# Mutations in a nanobody modelled against the Nostoc toxin RelE

A binder for this site had to cover nonpolar side chains without leaving the charged groups among them cut off from water or a partner. The target was the addiction module toxin RelE from an unclassified Nostoc. Its largely helical site placed phenylalanine and leucine side chains alongside several glutamates, an aspartate and an arginine.

Target sequence: MYKIEFSPKAERAFSKLSELVREKITLKIDNLTFDPRPPGVKKLKGGKNQYRIRVENYRILYTIEDSILLILIVDLGDRKEIYKNM

Starting nanobody (VHH): QVQLQESGGGLVQPGGSLRLSCAASGDISRLNFKGWYRQSPGKQRELVATIHRRGVIIHVYSVKGRFTISRENAKNAWYLQMNSLKPEDTGVYYCHATDRSGQESWGQGTQVTVSS

A model of the two together, with the target as the first chain:
Amino acid sequence: MYKIEFSPKAERAFSKLSELVREKITLKIDNLTFDPRPPGVKKLKGGKNQYRIRVENYRILYTIEDSILLILIVDLGDRKEIYKNM
Amino acid sequence: QVQLQESGGGLVQPGGSLRLSCAASGDISRLNFKGWYRQSPGKQRELVATIHRRGVIIHVYSVKGRFTISRENAKNAWYLQMNSLKPEDTGVYYCHATDRSGQESWGQGTQVTVSS
Repeated sequence: MYKIEFSPKAERAFSKLSELVREKITLKIDNLTFDPRPPGVKKLKGGKNQYRIRVENYRILYTIEDSILLILIVDLGDRKEIYKNM
Repeated sequence: QVQLQESGGGLVQPGGSLRLSCAASGDISRLNFKGWYRQSPGKQRELVATIHRRGVIIHVYSVKGRFTISRENAKNAWYLQMNSLKPEDTGVYYCHATDRSGQESWGQGTQVTVSS
């Protein structure tokens, strides 16, 4: 089962979400601990096991380090914000 | 809406430890999030750590490896173990919870001062 960690950017973004959005995002992230590459995930080009998943209008950007069973949540935000920073 | 009360704050030297406790007036097992925020002088209140009812832990990166959040549902309480404290950890620490409807509850705050 994978361990979840958040980057400083992702933590700041998470703290600004409404409670309902935080709940939905957290449930999606919790499911990654059992299935880090779920249906509908997009693997990003040039990344080192870097992935993006969707929750409504929000996107979660994360990396997977399989050798230590670690998922790092790199960023999260609405669709426009995430694309702007990629 | 649960009522929250912090305890365990105080004055400690750099490198020291403190354990904060949050006591809740009701059943915490149904709360979505149970956590801690802090506010340093001249700064906005920031998330320190929170634990979701399903067990996912979220903490600010600056406390990674030094602070540990835990909960005891049977005692209606959650905790923040703070190790290797630094002067920048100084501030008022608030326990915080959200319920299933999205309503937030806050404690009154406990002062943590890290100073020689």

Nothing was measured in the laboratory; the structures and the effect of each mutation were all computed. Residues were numbered sequentially along each chain, with no antibody numbering scheme.

In the starting model, binder Phe33, in the first binding loop (CDR1), lay against target Phe14, Arg22 and Thr26. From CDR2, His52 and Arg53 engaged target Glu23, Val56 met target Thr26 and Asp30, and Ile58 covered target Phe6 and Phe14. Binder Asn32 and Thr98 formed hydrogen bonds to target Glu19, while framework residues Tyr61 and Lys64 reached target Pro8 and Glu5, respectively. Each variant was made by mutating the baseline, meaning the best binder design so far, and was compared with it.

(1) Asn32 to Lys, in CDR1, weakened predicted binding relative to the baseline. The asparagine amide had formed a hydrogen bond with target Glu19, whereas the variant could not be placed on the target with confidence. A positive charge might seem suited to a glutamate, but the long, flexible lysine may have been unable to reproduce the geometry of the short amide. Asn32 was retained.

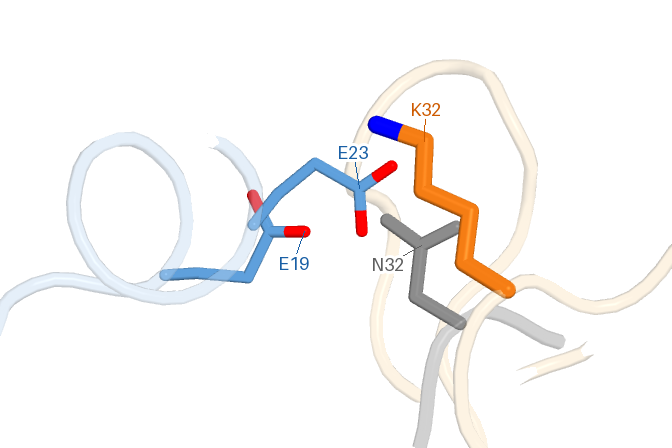
Binder Asn32 (gray) to Lys (orange), with target Glu19 and Glu23 in blue. Throughout, dashed lines are the polar contacts of just the one model drawn; the description keeps to bonds found in a majority of the models.

(2) For Arg54 to Ser, in CDR2, the computed verdict was a loss. The arginine had only grazed target Leu27, yet the serine variant had no reliable binding mode. So slight a contact did not explain the result, although removing a positive charge near an acidic surface may have contributed. The baseline was unchanged.

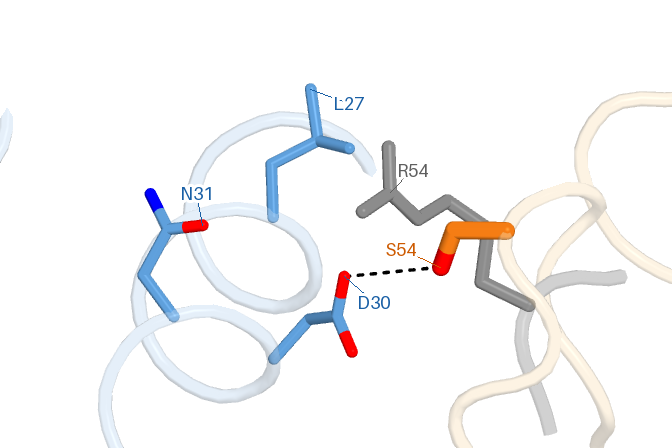
Binder Arg54 to Ser, with target Leu27, Asp30 and Asn31.

(3) When Thr98 to Val was introduced in CDR3, the prediction was much tighter binding. Threonine had both lain against target Glu19 and formed a hydrogen bond to it. Valine, which has nearly the same shape with a methyl in place of the hydroxyl, kept only the packing. Elsewhere, binder framework residue Tyr37 gained a hydrogen bond to target Arg22, and binder Asn32 and His52 settled against target Glu23 and Leu27, respectively, while binder Lys64 lost its packing with target Glu5. A compact nonpolar group apparently let the wider interface seat better, outweighing the lost hydrogen bond. Val98 was carried forward.

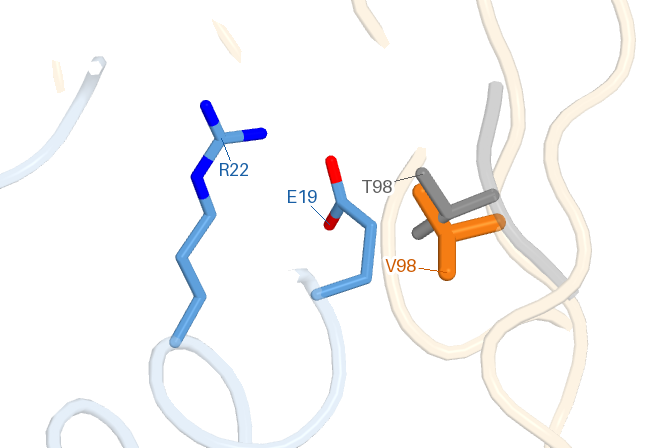
Binder Thr98 to Val, with target Glu19 and Arg22.

(4) The sequence containing Arg53 to Ser, in CDR2, was predicted to bind far more loosely. Arginine had formed a salt bridge with target Glu23, and without it the complex could not be modelled confidently. Serine is short and neutral, so the loss probably reflected the removal of both the reach and the charge needed to pair with that carboxylate. Arg53 was kept.

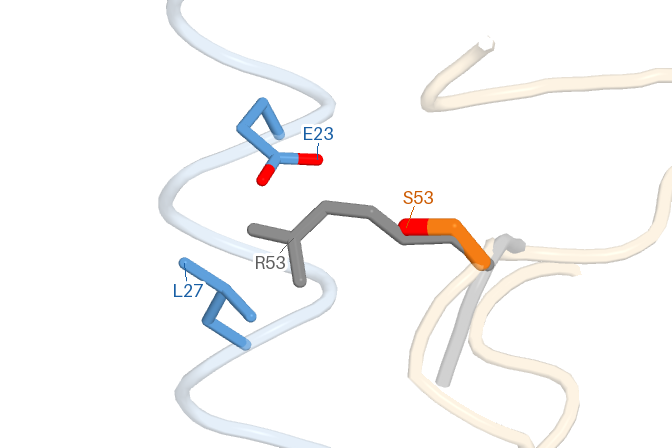
Binder Arg53 to Ser, laid onto the baseline pose, with target Glu23 and Leu27.

(5) Bearing Val98 to Leu, the binder was expected to hold the target much less strongly. Valine had rested against target Glu19, but no dependable placement emerged with leucine. Both residues are nonpolar, which suggested that hydrophobicity alone was insufficient at this CDR3 position. Leucine is longer and branches farther from the backbone, and it may not have fitted the same space. Val98 remained.

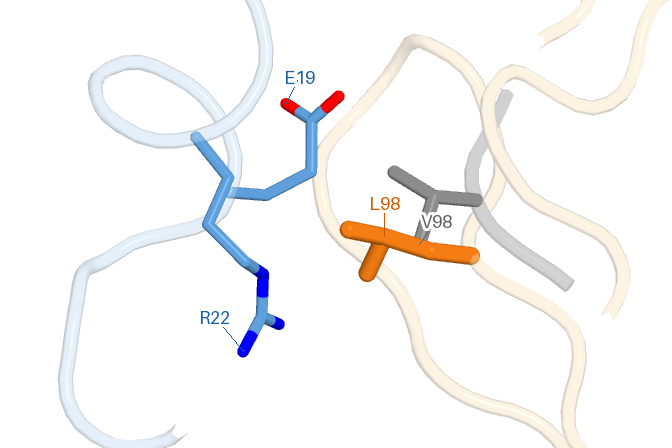
Binder Val98 to Leu, with target Glu19 and Arg22.

(6) Phe33 to Tyr, in CDR1, caused predicted binding to deteriorate sharply from the baseline. The phenyl ring had been nested among target Phe14, Arg22, Glu23 and Thr26, while the position of the variant on the target was uncertain. Tyrosine adds only a hydroxyl, so the surroundings of the ring probably lacked either room or a hydrogen-bonding partner for that group. The mutation was discarded.

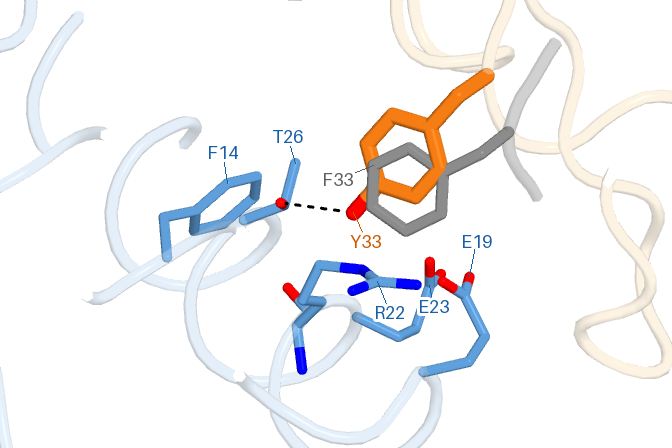
Binder Phe33 to Tyr, with target Phe14, Glu19, Arg22, Glu23 and Thr26.

(7) The computed verdict on Val98 to Arg was a large loss. The packing of valine against target Glu19 gave way to a complex with no well-defined arrangement. Arginine could in principle have paired with that glutamate, but its length probably counted for more than its charge in a space that suited valine. The baseline stood.

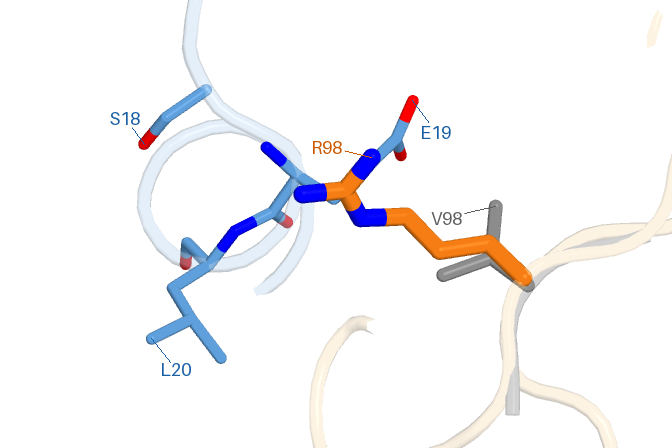
Binder Val98 to Arg, laid onto the baseline pose, with target Ser18, Glu19 and Leu20.

(8) Introducing Val98 to Tyr led to much looser predicted binding. Once again, the valine contact with target Glu19 was exchanged for an unreliable model. Aliphatic, charged and aromatic replacements had now all fared poorly here, which pointed to their shared excess of bulk as the likely cause. Val98 was again retained.

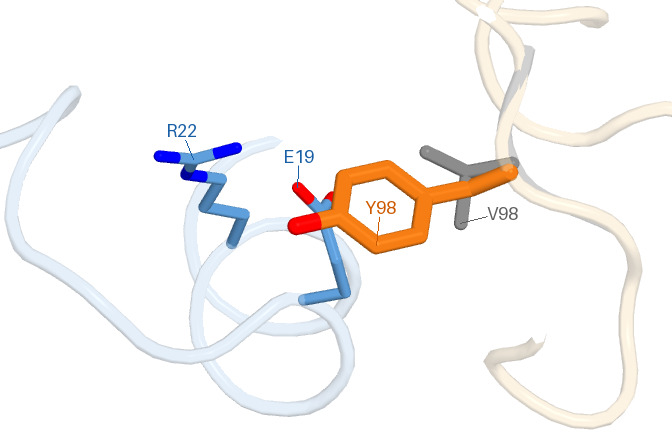
Binder Val98 to Tyr, laid onto the baseline pose, with target Glu19 and Arg22.

(9) The sequence containing Val56 to Asn, in CDR2, was modelled as binding far more loosely. Valine had sat against target Thr26 and Asp30, and the asparagine variant found no convincing position. Although those target residues are polar, their methyl and methylene groups offer nonpolar surface. An amide, which is costly to remove from water, may have been a poor match for it. The mutation was not adopted.

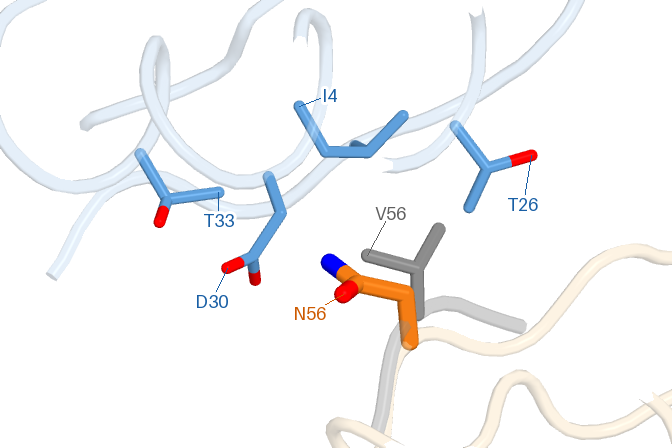
Binder Val56 to Asn, laid onto the baseline pose, with target Ile4, Thr26, Asp30 and Thr33.

(10) Bearing Arg100 to Pro, in CDR3, the binder was predicted to bind more strongly. Arginine had made no consistent contact with the target, and proline only brushed target Leu20, so direct contacts did not account for the gain. Proline restricts backbone rotation and may have steadied the loop in a useful conformation. Pro100 joined Val98 in the baseline.

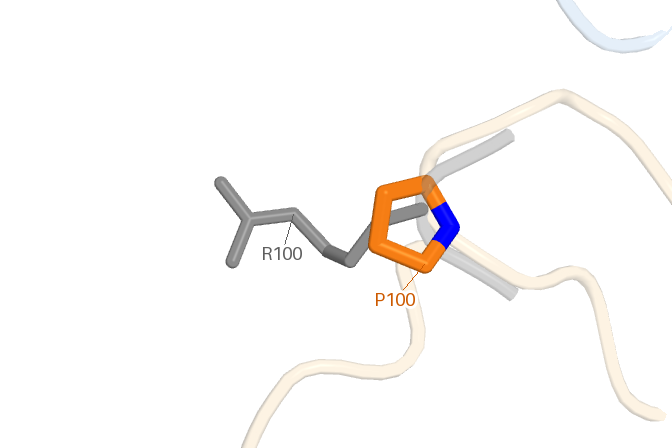
Binder Arg100 to Pro, with no target residue near enough to be drawn.

(11) Glu104 to Asn, in CDR3, greatly reduced predicted binding relative to the baseline. The glutamate had lain against target Glu19, bringing like charges close together. A neutral amide might have relieved that repulsion, yet the variant yielded no trustworthy complex. The packing of Glu104, or a role in shaping its loop, may have outweighed the electrostatic cost, but the contacts did not settle this. Glu104 stayed.

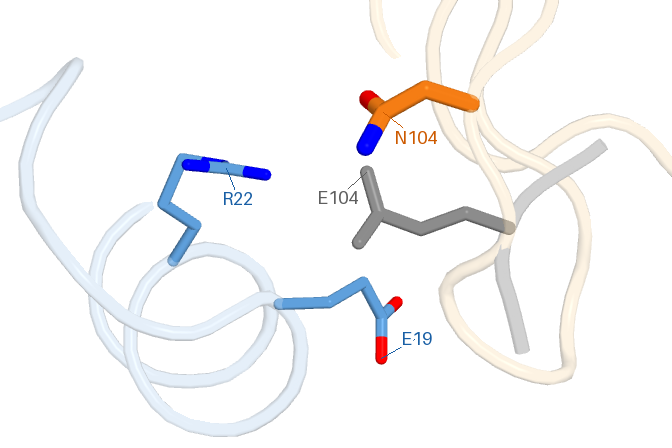
Binder Glu104 to Asn, with target Glu19 and Arg22.

(12) For Ile57 to Phe, in CDR2, the predicted result was a large loss. Isoleucine had made only glancing contact with target Phe6, and the variant could not be positioned reliably. That contact offered little explanation. One possibility was that the larger ring disturbed the segment presenting binder Val56 and Ile58 to the target. Ile57 was kept.

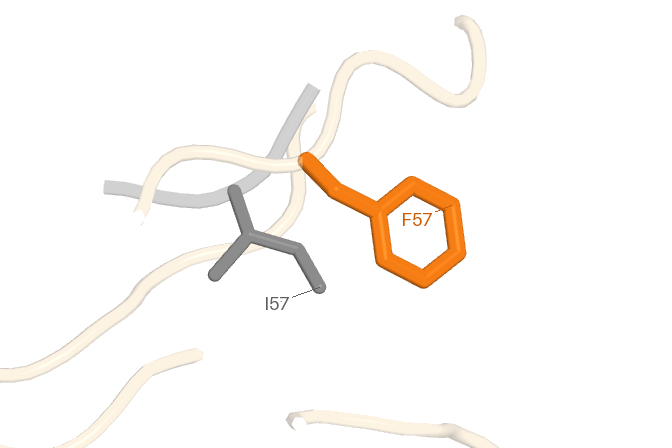
Binder Ile57 to Phe, with no target residue near enough to be drawn.

(13) When Phe33 to Leu was introduced, much looser binding was predicted. The ring had contacted target Phe14, Arg22, Glu23 and Thr26, whereas leucine left the binding mode unresolved. Leucine preserves nonpolar character but lacks the broad, flat aromatic face. Together with the tyrosine result, this suggested that the position needed the particular shape of an unsubstituted phenyl ring. The baseline did not change.

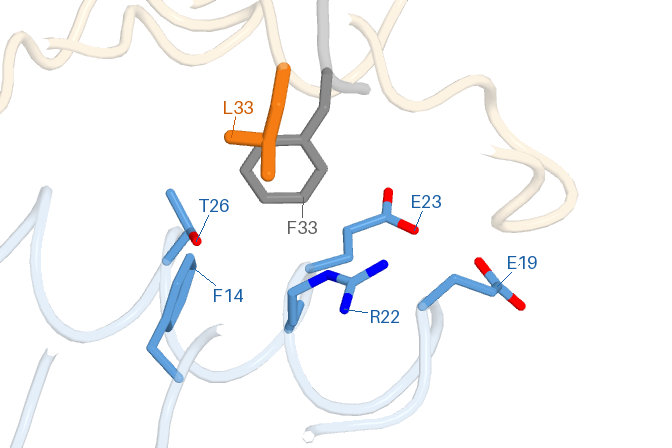
Binder Phe33 to Leu, with target Phe14, Glu19, Arg22, Glu23 and Thr26.

(14) The sequence containing Gly102 to Tyr, in CDR3, was predicted to bind more tightly. Glycine, having no side chain, had scarcely reached target Glu19 and Leu20. Tyrosine packed against both and extended to target Glu23. The gain plausibly came from placing a side chain over helical surface that had been left mostly uncovered. Tyr102 was carried forward with Val98 and Pro100.

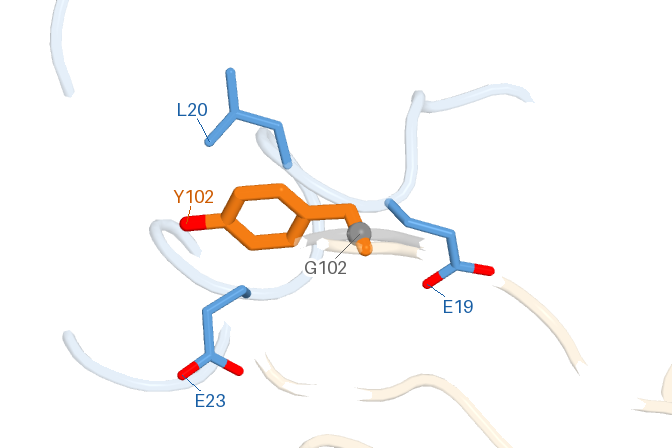
Binder Gly102 to Tyr, with target Glu19, Leu20 and Glu23.

(15) Bearing Phe33 to Leu, now alongside Tyr102, the binder was expected to bind much less strongly. In this baseline the phenyl ring rested on target Phe14, Arg22 and Thr26, and its replacement again gave no credible placement. The added CDR3 packing apparently could not compensate for losing the ring in CDR1. Phe33 was retained.

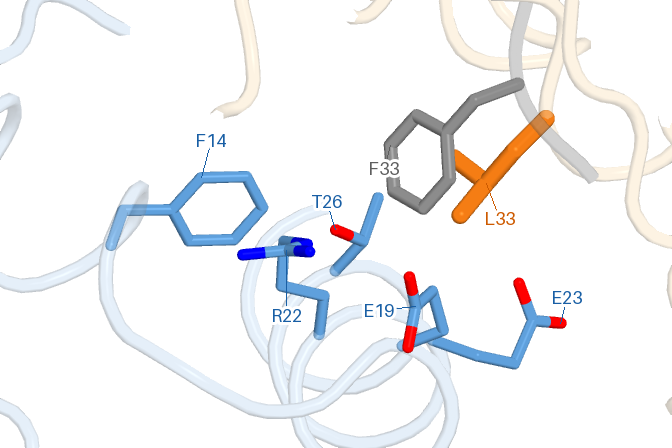
Binder Phe33 to Leu, shown beside target Phe14, Glu19, Arg22, Glu23 and Thr26.

(16) Val56 to Phe made predicted binding far weaker than that of the baseline. Valine had contacted target Thr26 and Asp30. Phenylalanine kept the first, lost the second and reached target Ile4, Phe6 and Ile29. Nearby, binder Arg54 shifted its packing from target Asp30 to Leu27. Wider nonpolar contact therefore did not ensure a better design, perhaps because the ring pushed this part of CDR2 away from Asp30. Val56 remained.

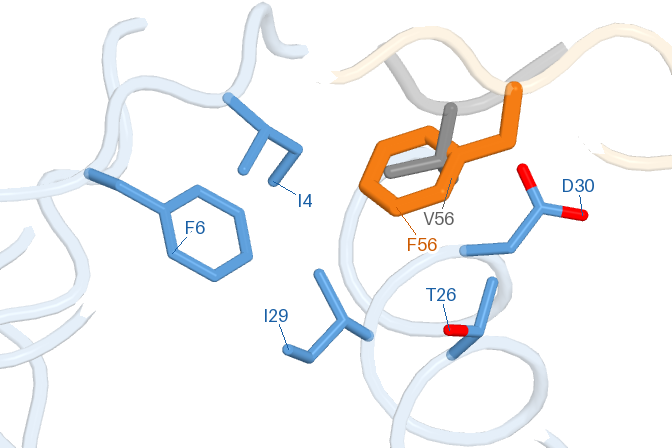
Binder Val56 to Phe, with target Ile4, Phe6, Thr26, Ile29 and Asp30.

(17) The computed verdict on Tyr102 to Asn was roughly neutral. Asparagine preserved the packing against target Glu19 and Leu20 but lost the contact tyrosine had made with target Glu23. The earlier gain over glycine thus seemed to depend little on the aromatic ring or its extra reach, and more on having a side chain against Glu19 and Leu20. Tyr102 stayed in the baseline.

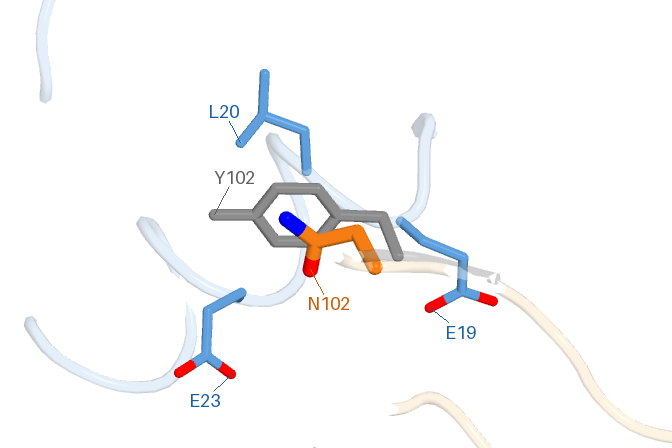
Binder Tyr102 to Asn, with target Glu19, Leu20 and Glu23.

(18) Introducing Arg54 to Asp produced much looser predicted binding. Although peripheral in the starting model, this arginine now lay against target Asp30 and formed a salt bridge with it. The aspartate variant had no well-supported binding mode. Reversing the charge probably replaced attraction with repulsion, and the earlier loss with serine was also consistent with a preference for positive charge here. Arg54 was kept.

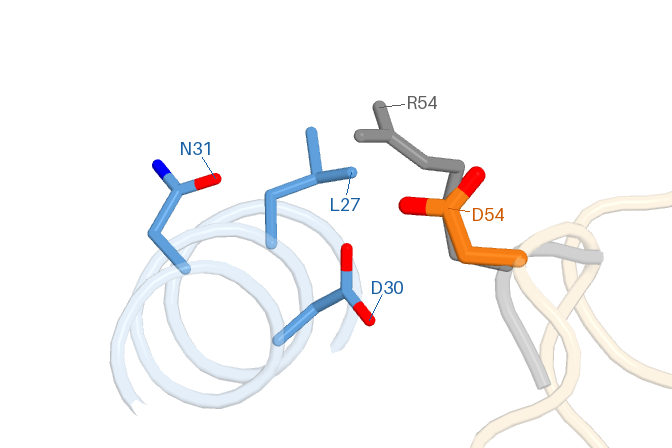
Binder Arg54 to Asp, laid onto the baseline pose, with target Leu27, Asp30 and Asn31.

(19) Bearing Arg53 to Ile, the binder was predicted to bind far less strongly. The salt bridge to target Glu23 disappeared, and isoleucine made no stable contact in its place. Binder His52 also lost its packing with target Leu27. In the binder framework, Leu47 gained packing and a backbone hydrogen bond with target Glu11, but Glu46 came close to that same negative charge. As with serine, the missing salt bridge was the likeliest cause, and the new contacts did not appear to make up for it. The mutation was discarded.

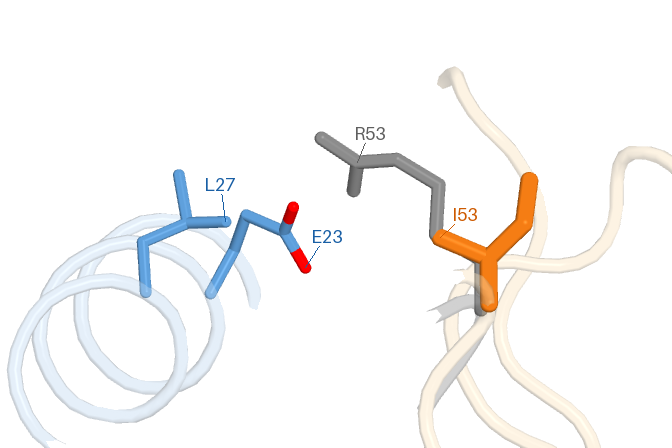
Binder Arg53 to Ile, with target Glu23 and Leu27.

The best design overall was variant 14, which combined Thr98 to Val, Arg100 to Pro and Gly102 to Tyr, all in CDR3. Its predicted binding was far better than that of the starting nanobody, and its interface was modelled with confidence.

Final sequence: QVQLQESGGGLVQPGGSLRLSCAASGDISRLNFKGWYRQSPGKQRELVATIHRRGVIIHVYSVKGRFTISRENAKNAWYLQMNSLKPEDTGVYYCHAVDPSYQESWGQGTQVTVSS

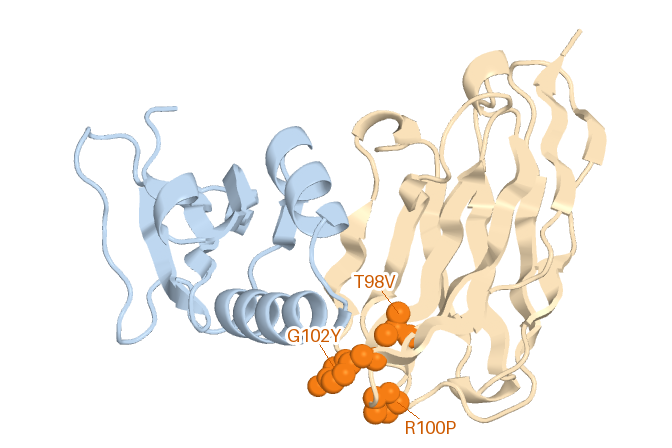
The whole final complex, with the target in pale blue, the binder in pale orange and the side chains that differ from the start as orange spheres.

Taken together, the predictions favored a binder that combined closely fitted nonpolar side chains with positive charges directed at particular carboxylates. The packing relied on binder Phe33 against target Phe14, Arg22 and Thr26, and on compact valines at binder positions 56 and 98, the first against target Thr26 and Asp30 and the second against target Glu19. The charge pairing came from binder Arg53 with target Glu23 and binder Arg54 with target Asp30. Binder Tyr37, His52, Ile58, Tyr61 and Lys64 also contacted the target, but were never mutated, so their side-chain requirements remained untested. In CDR3, the predictions further favored proline at position 100 and a side chain at position 102 able to reach target Glu19 and Leu20, with tyrosine and asparagine serving about equally.

The predictions argued against enlarging either valine, placing a polar group at those positions, altering the Phe33 ring, putting phenylalanine at position 57, or removing either CDR2 arginine. They also argued against designing around target Glu19 by charge alone, since lysine at binder position 32, arginine at 98 and asparagine in place of Glu104 all weakened computed binding. Around that glutamate the models favored close, well-fitted packing, while positive charge was favored opposite target Glu23 and Asp30.